Reading the interface between a nanobody and a recombinase

A valine on one of the target's helices stands out at this site, because several binder side chains gather around it. The target is a recombinase, possibly just one domain of it, and the binder is a nanobody. Everything said here about structures and binding is calculated, with nothing measured at the bench.

Target sequence: MGRSIPVKIGQKEFASKQKARGYYMDQRPDVKAVGIISEGDYFEELKELFTLYCDSCPGWELNGHLIKHFTVQNEPRFTNGRWVSHPCYKVQLSNGELRPFSVEKAIDAIVKAAAADQQK

Starting nanobody: QVQLQESGGGLVQAGGSLRLSCAASGSTSSIFLVDWDRQAPGKQRELVATIARTGISRYADSVKGRFTISRDNAKNTVYLQMNSLKPEDTAVYYCNARAKNEGGETENYWGQGTQVTVSS

In silico complex, binder last:
């Protein structure tokens, strides 16, 4: 087994990107079942993830809009020659936008930005 | 095949606290959400708080910052800690367990309710 590089997302540390991805992705069924989350520990953790993503990824800037709540909704996805329903995180912003986002892309962007800073 | 027993209600002065309990028995492994609802005389039942098995939770705006929902999975019990109680919190509080049957359909199980009375 090769060595994994720890990943920090806000105040949380993970042994690897895959552990970080799994942490957020595995909670999608509960967020979907609850409906929306707008407070509590997991809300703050998602807010941290999304804020860092926005800071690390050009074109995803919050531009002063506030994060109101998170939800999980199914989105169609074309996989292996057919359409499947895929649960997707979405963030409700204060400007009325309900924006889907990928946990994997968010984590990749955050890790890439952190690595670039260390190479200065 | 799920039975719920609420407890912890009573009379308390404004500003006081109560802790409600909802103990589940029977086929509890199929429960995926537990709600606390309340109904004041002459009013419609309203959602107070919801908790998933993992602890992910949601609150009504009227109770945010004052009420905390939590669970003890070993005891199959969900709690509602109610702080800074106000006379408008006076109601019968009901727990509702949402469970999946073998066909994947959602079934709702309700407790009998527990009276909370907040005096000025």
């Amino acid at each position: 087994m090769g060595r994994s590089i720890p990943v920090k997302i806000g105040q949380k540390e993970f042994a690897s990107k895959q552990k970080a991805r799994g942490y957020y992705m595995d909670q999608r069924p509960d967020v979907k079942a609850v409906g929306i989350i707008s407070e509590g520990d997991y809300f703050e953790e998602l807010k941290e993830l999304f804020t860092l993503y926005c800071d690390s990824c050009p074109g995803w800037e919050l531009n002063g809009h506030l994060i109101k709540h998170f939800t999980v909704q199914n989105e169609p996805r074309f996989t292996n020659g057919r359409w499947v329903s895929h649960p997707c995180y979405k963030v409700q912003l204060s400007n009325g936008e309900l924006r889907p986002f990928s946990v994997e892309k968010a984590i990749d962007a955050i890790v890439k930005a952190a690595a670039a800073d260390q190479q200065k | 095949q799920v039975q719920l027993q609420e407890s912890g209600g009573g009379l308390v002065q404004a500003g006081g606290s109560l802790r409600l309990s909802c103990a589940a028995s029977g086929s509890t492994s199929s429960i995926f959400l537990v709600d606390w609802d309340r109904q004041a005389p002459g009013k419609q039942r309203e959602l107070v708080a919801t908790i998933a098995r993992t602890g992910i939770s949601r609150y009504a705006d009227s109770v945010k910052g004052r009420f905390t929902i939590s669970r003890d999975n070993a005891k199959n019990t969900v709690y509602l800690q109610m702080n800074s109680l106000k006379p408008e919190d006076t109601a019968v509080y009901y727990c509702n367990a949402r469970a999946k049957n073998e066909g994947g359909e959602t079934e709702n199980y309700w407790g009998q309710g527990t009276q909370v009375t907040v005096s000025s």

Numbering runs sequentially along each chain, with no antibody scheme. That valine is the target's Val34, with Gln27, Asp30, Val31 and Ala33 nearby in helix, Ile36 in a loop, Ile37 through Glu39 in a strand, and Tyr42 in a helix beyond. Mutations are always in the binder, and each variant is compared with the parent, meaning the best design so far.

1. Ile56Phe and Tyr59Ser come together in CDR2. Ile56 lies against the target's Gln27, Val31, Val34 and Tyr42, while Tyr59 touches its Glu39. The pair is predicted to strongly disfavor binding. No reliable binding pose emerges, and the effects of adding a ring at one position and removing one at the other cannot be separated.

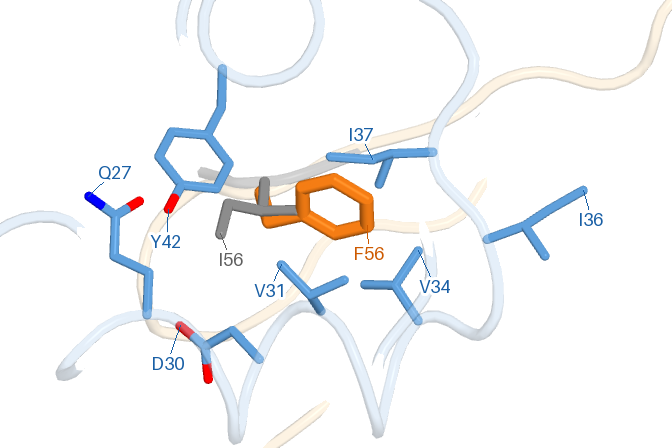
Ile56Phe laid onto the parent's pose near Gln27, Val31, Val34 and Tyr42, with the old side chain gray, the new one orange and target residues blue. These views use one predicted model apiece and draw its polar contacts as dashes; only those that persist from model to model count as bonds in the text.

2. Arg58Gln replaces a CDR2 arginine that hydrogen bonds to the backbone of the target's Val34 and rests on Val34 and Ile36. The thing to know about this mutation is that it weakens the predicted interaction. The model cannot place the variant with confidence. In this parent, the shorter glutamine may fail to replace the arginine's contacts.

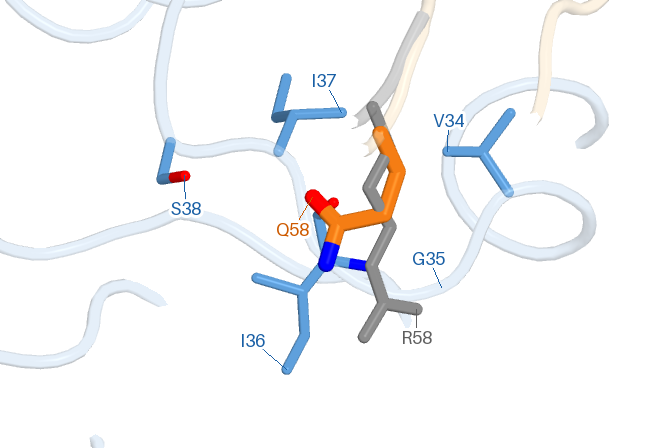
Arg58Gln beside the target's Val34, Ile36 and Ser38.

3. Ala52Lys is paired with Arg58Leu. Ala52, in CDR2, sits against the target's Asp30, and Arg58 contacts Val34 and Ile36. Compared with the parent, the pair produces much looser predicted binding. The pose is uncertain. Lysine may be too long for the space, and leucine cannot make the arginine's hydrogen bond, so either could be responsible.

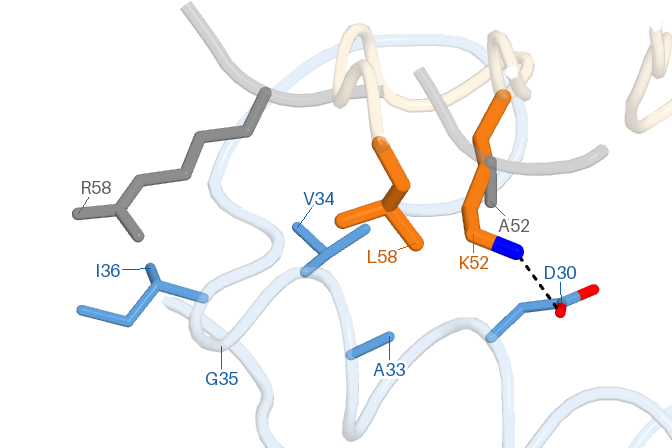
Ala52Lys and Arg58Leu near the target's Asp30, Val34 and Ile36.

4. Ile56Tyr alone changes the isoleucine nestled among the target's Gln27, Val31, Val34 and Tyr42. The change is predicted to hurt binding badly. No dependable pose is found, plausibly because a broad, rigid ring does not fit where the branched aliphatic chain sits.

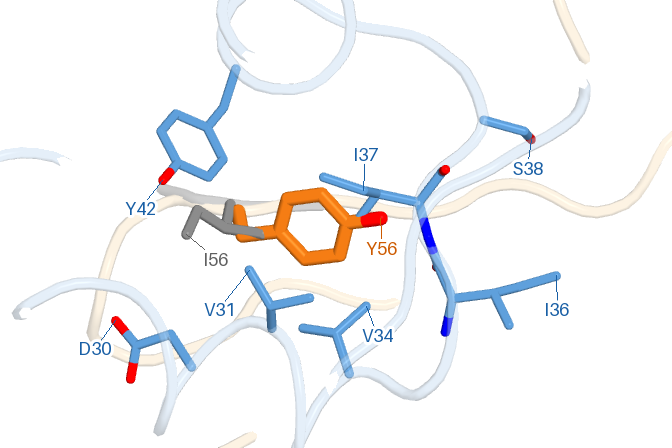
Ile56Tyr laid onto the parent's pose near the target's Val31, Val34 and Tyr42.

5. Tyr59Arg replaces the tyrosine that leans on the target's Glu39. According to the structural model, it greatly increases binding. Arg59 forms a salt bridge with Glu39, and giving that carboxylate a positive partner is the likely source of the gain. This variant becomes the parent.

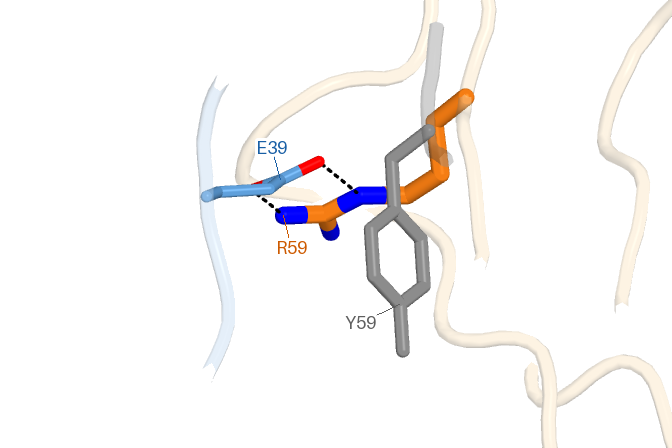
Tyr59Arg next to the target's Glu39.

6. Thr50Trp changes a small CDR2 residue that, in this parent, touches the target's Val34. Think of it as a major downgrade to predicted binding. The model settles on no clear pose. Tryptophan could suit a valine chemically, but there is probably too little room for it.

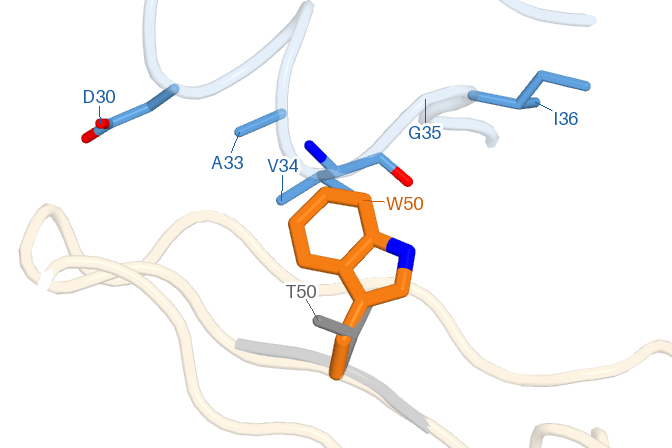
Thr50Trp laid onto the parent's pose near the target's Ala33, Val34 and Ile36.

7. Ala52Arg swaps out the methyl group that meets the target's Asp30. In the prediction, this mutation heavily disfavors binding. There is no trustworthy pose. As with the lysine in variant 3, a long side chain may crowd the helix, whatever its charge offers the aspartate.

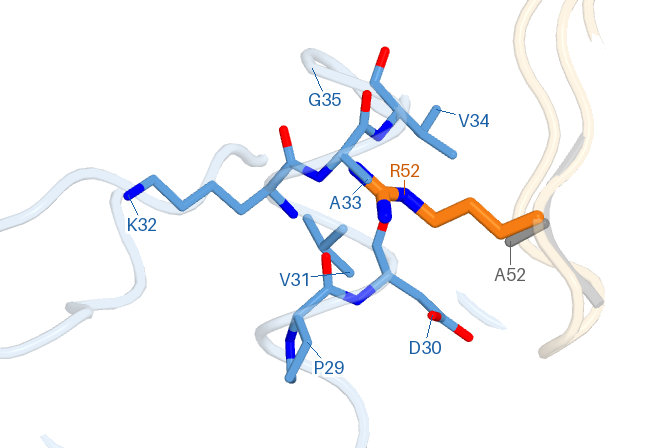
Ala52Arg laid onto the parent's pose near the target's Asp30, Ala33 and Val34.

8. Arg59Gln replaces the arginine salt-bridged to the target's Glu39. What to know here is that the modelled interaction weakens sharply. Gln59 only grazes Glu39, and the binder's Phe32 leaves the target's Ala33, although Ile56 picks up Val31. A neutral amide apparently cannot stand in for the charge.

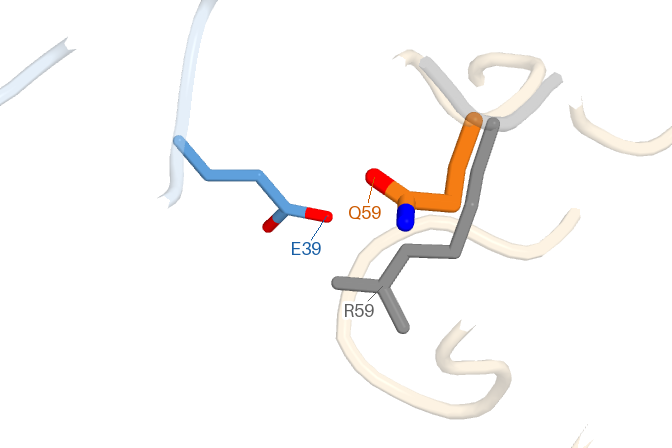
Arg59Gln next to the target's Glu39.

9. Ile56Val trims one carbon from a residue now touching the target's Gln27, Val34 and Tyr42. Against the parent, it gives far looser computed binding. Val56 contacts Asp30 and Val34 but no longer Gln27 or Tyr42, which suggests that isoleucine's extra reach matters.

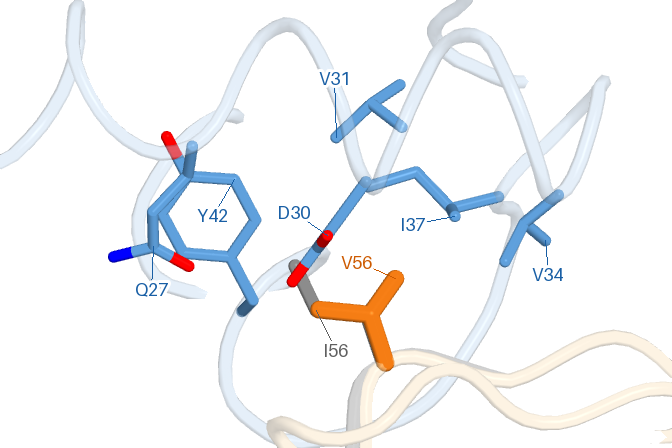
Ile56Val among the target's Gln27, Asp30, Val34 and Tyr42.

10. Arg58Pro replaces an arginine that, in this parent, lies along the target's Val34 and Ile36. The change does serious harm to predicted binding. No convincing pose results. Proline has no backbone NH and restricts the chain, so it may distort this stretch next to Arg59.

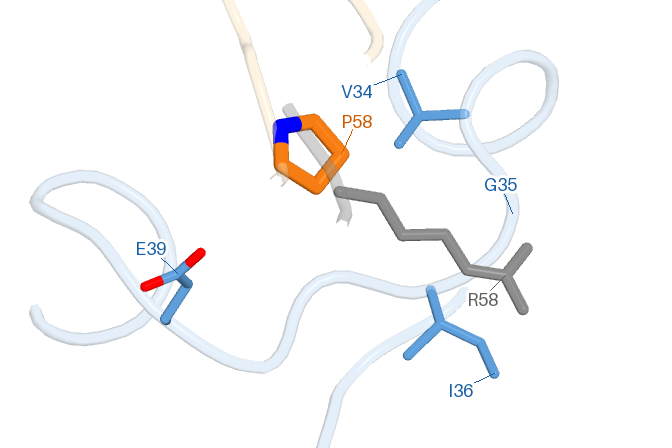
Arg58Pro near the target's Val34, Ile36 and Glu39.

11. Ile56Phe returns on its own, replacing the side chain that meets the target's Gln27, Val34 and Tyr42. The structural model has it decreasing binding by a wide margin. The pose is again unresolved. With tyrosine and valine also faring poorly, this position seems to need a particular shape as well as hydrophobicity.

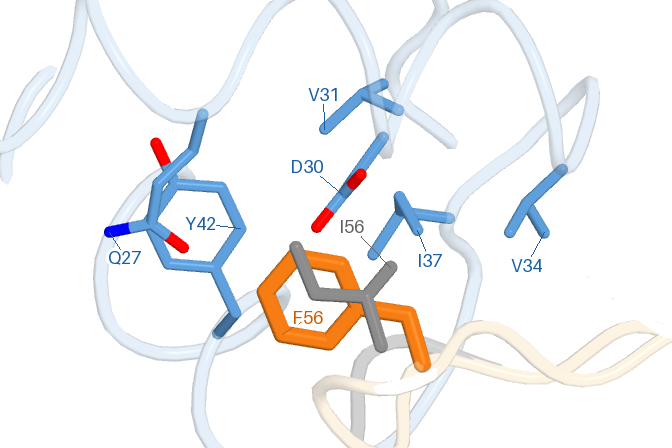
Ile56Phe among the target's Gln27, Val34 and Tyr42.

12. Leu33Thr in CDR1 comes with Thr50Asp. The binder's Leu33 touches the target's Ala33, and Thr50 touches Val34. Count the pair as a steep downgrade in expected binding. The complex cannot be modelled reliably. Both mutations bring more polar groups to a nonpolar patch, but neither is tested alone.

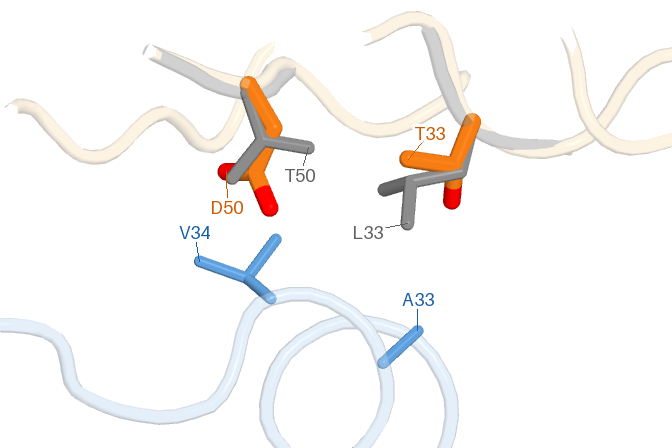
Leu33Thr and Thr50Asp laid onto the parent's pose by the target's Ala33 and Val34.

13. Arg58Tyr puts a ring in place of the arginine resting on the target's Val34 and Ile36. It is computed to disfavor binding markedly. Tyr58 keeps Ile36 but loses Val34 and gains nothing in return, perhaps because a stiff ring follows this surface less well than a flexible chain.

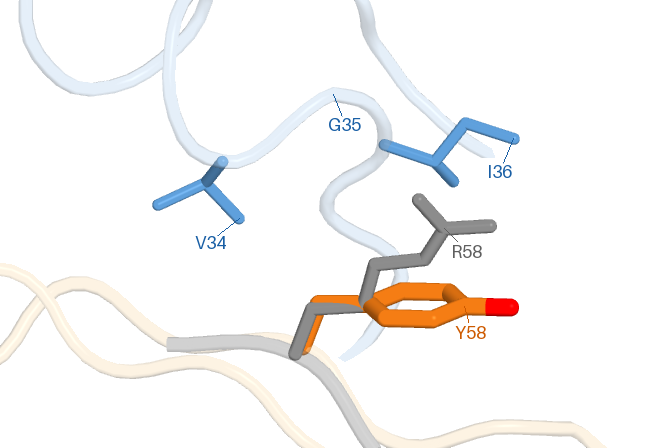
Arg58Tyr beside the target's Val34 and Ile36.

14. Arg58Gln is combined with Gly103Tyr in CDR3. Arg58 touches the target's Val34 and Ile36, while Gly103 has no stable target contact. The point about this pair is that it strengthens the predicted interaction. Gln58 lies against Ile36, Ile37 and Glu39 and hydrogen bonds to both the backbone and side chain of Ser38. The binder's Arg59 adds close contact and a backbone hydrogen bond with Glu39, and Leu33 reaches Val34 as Ile56 leaves it. Tyr103 makes no lasting contact.

An amide suits this strand because it can both donate and accept hydrogen bonds. Still, Arg58Gln lost ground in variant 2, so the difference could come from the neighboring Arg59, from Tyr103 acting indirectly, or from both. Both mutations carry forward.

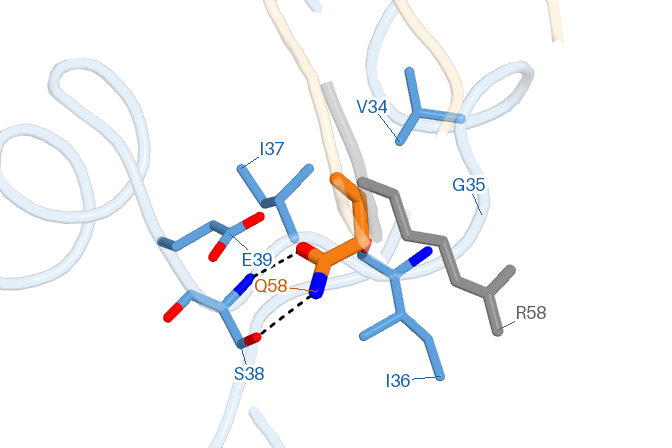
Arg58Gln along the target's Ile36, Ile37, Ser38 and Glu39.

15. Arg98Tyr changes a CDR3 residue that only brushes the target's Ala33. Relative to the parent, predicted binding is much looser. No firm pose is obtained, and so faint a contact does not explain a loss this large.

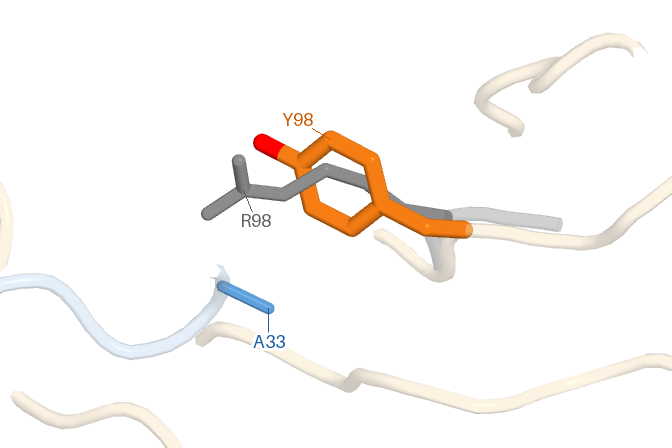
Arg98Tyr laid onto the parent's pose near the target's Ala33.

16. Thr54Ser is paired with Arg59Tyr. Thr54, in CDR2, hydrogen bonds to the target's Asp30, and Arg59 holds Glu39 through its salt bridge and backbone hydrogen bond. Together the changes hurt modelled binding severely. Ser54 keeps its bond, but Tyr59 merely rests on Glu39. The binder's Gln58 also loses Ile37 and its bonds to Ser38, touching Val34 instead. The hold on the strand seems to unravel.

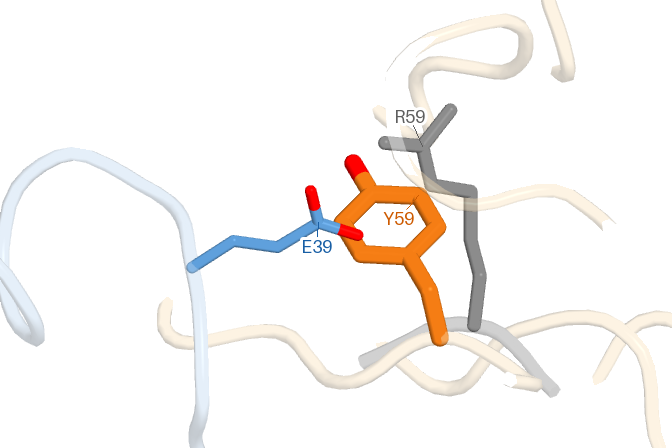
Arg59Tyr next to the target's Glu39.

17. Thr54Ser alone removes a methyl from the residue hydrogen bonded to the target's Asp30. According to the model, it increases binding. Ser54 makes the same bond, so the contacts do not explain the gain, though a less hindered hydroxyl may align more easily. The result points to Arg59Tyr as the problem in variant 16. Ser54 joins the parent.

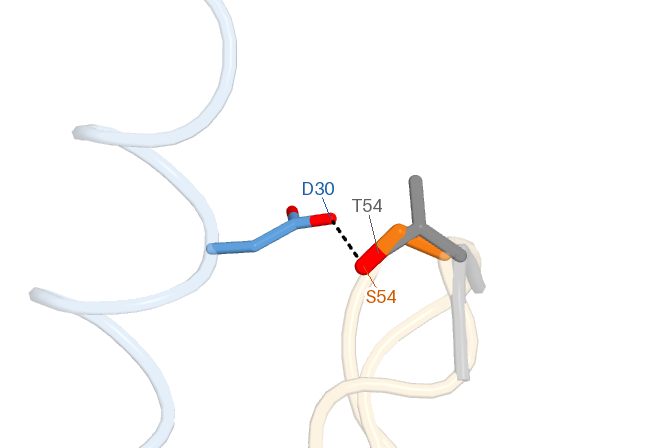
Thr54Ser next to the target's Asp30.

18. Arg59Lys changes the positive group at the position that salt-bridges and hydrogen bonds to the target's Glu39. Think of it as a downgrade to predicted binding. Lys59 retains those interactions, but the binder's Gln58 loses touch with Glu39. Charge seems to be only part of the requirement, and arginine's broad guanidinium may hold the glutamate in a better position.

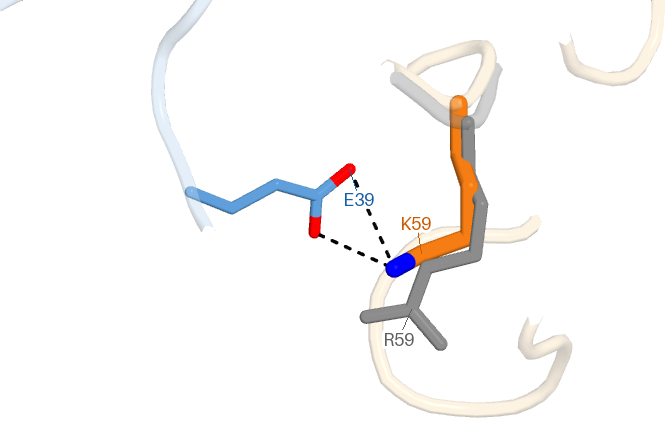
Arg59Lys next to the target's Glu39.

The best design overall is variant 17, carrying Thr54Ser, Arg58Gln, Tyr59Arg and Gly103Tyr. It is predicted to bind far better than the starting nanobody, and its interface is modelled with confidence.

Final nanobody: QVQLQESGGGLVQAGGSLRLSCAASGSTSSIFLVDWDRQAPGKQRELVATIARSGISQRADSVKGRFTISRDNAKNTVYLQMNSLKPEDTAVYYCNARAKNEYGETENYWGQGTQVTVSS

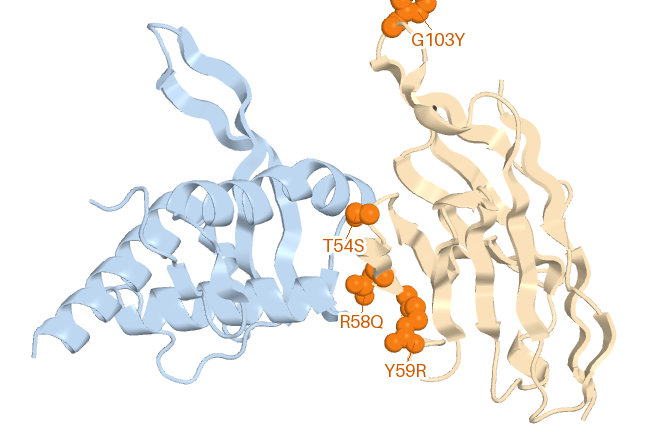
The whole final complex, with the target pale blue, the binder pale orange and side chains that differ from the start as orange spheres.

So what does this target want? At its strand, the predictions favor arginine at binder position 59, paired with Glu39. Lysine falls short, and neutral residues fall much further. They favor glutamine at 58, bonded to Ser38, though only in the company of Arg59 and Tyr103. The binder's framework Lys64 also hydrogen bonds to Ser38, but is never varied.

Along the helical surface, the predictions favor a close fit: isoleucine at 56 against the target's Gln27 and Tyr42, alanine at 52 and a serine hydroxyl at 54 for Asp30, and Phe32, Leu33 and Thr50 over the target's Ala33 and Val34. They argue against rings at 50, 56 and 58, valine at 56, proline at 58, long basic side chains at 52, and making 33 and 50 more polar together. They also favor keeping Arg98 over tyrosine, even though it scarcely meets the target.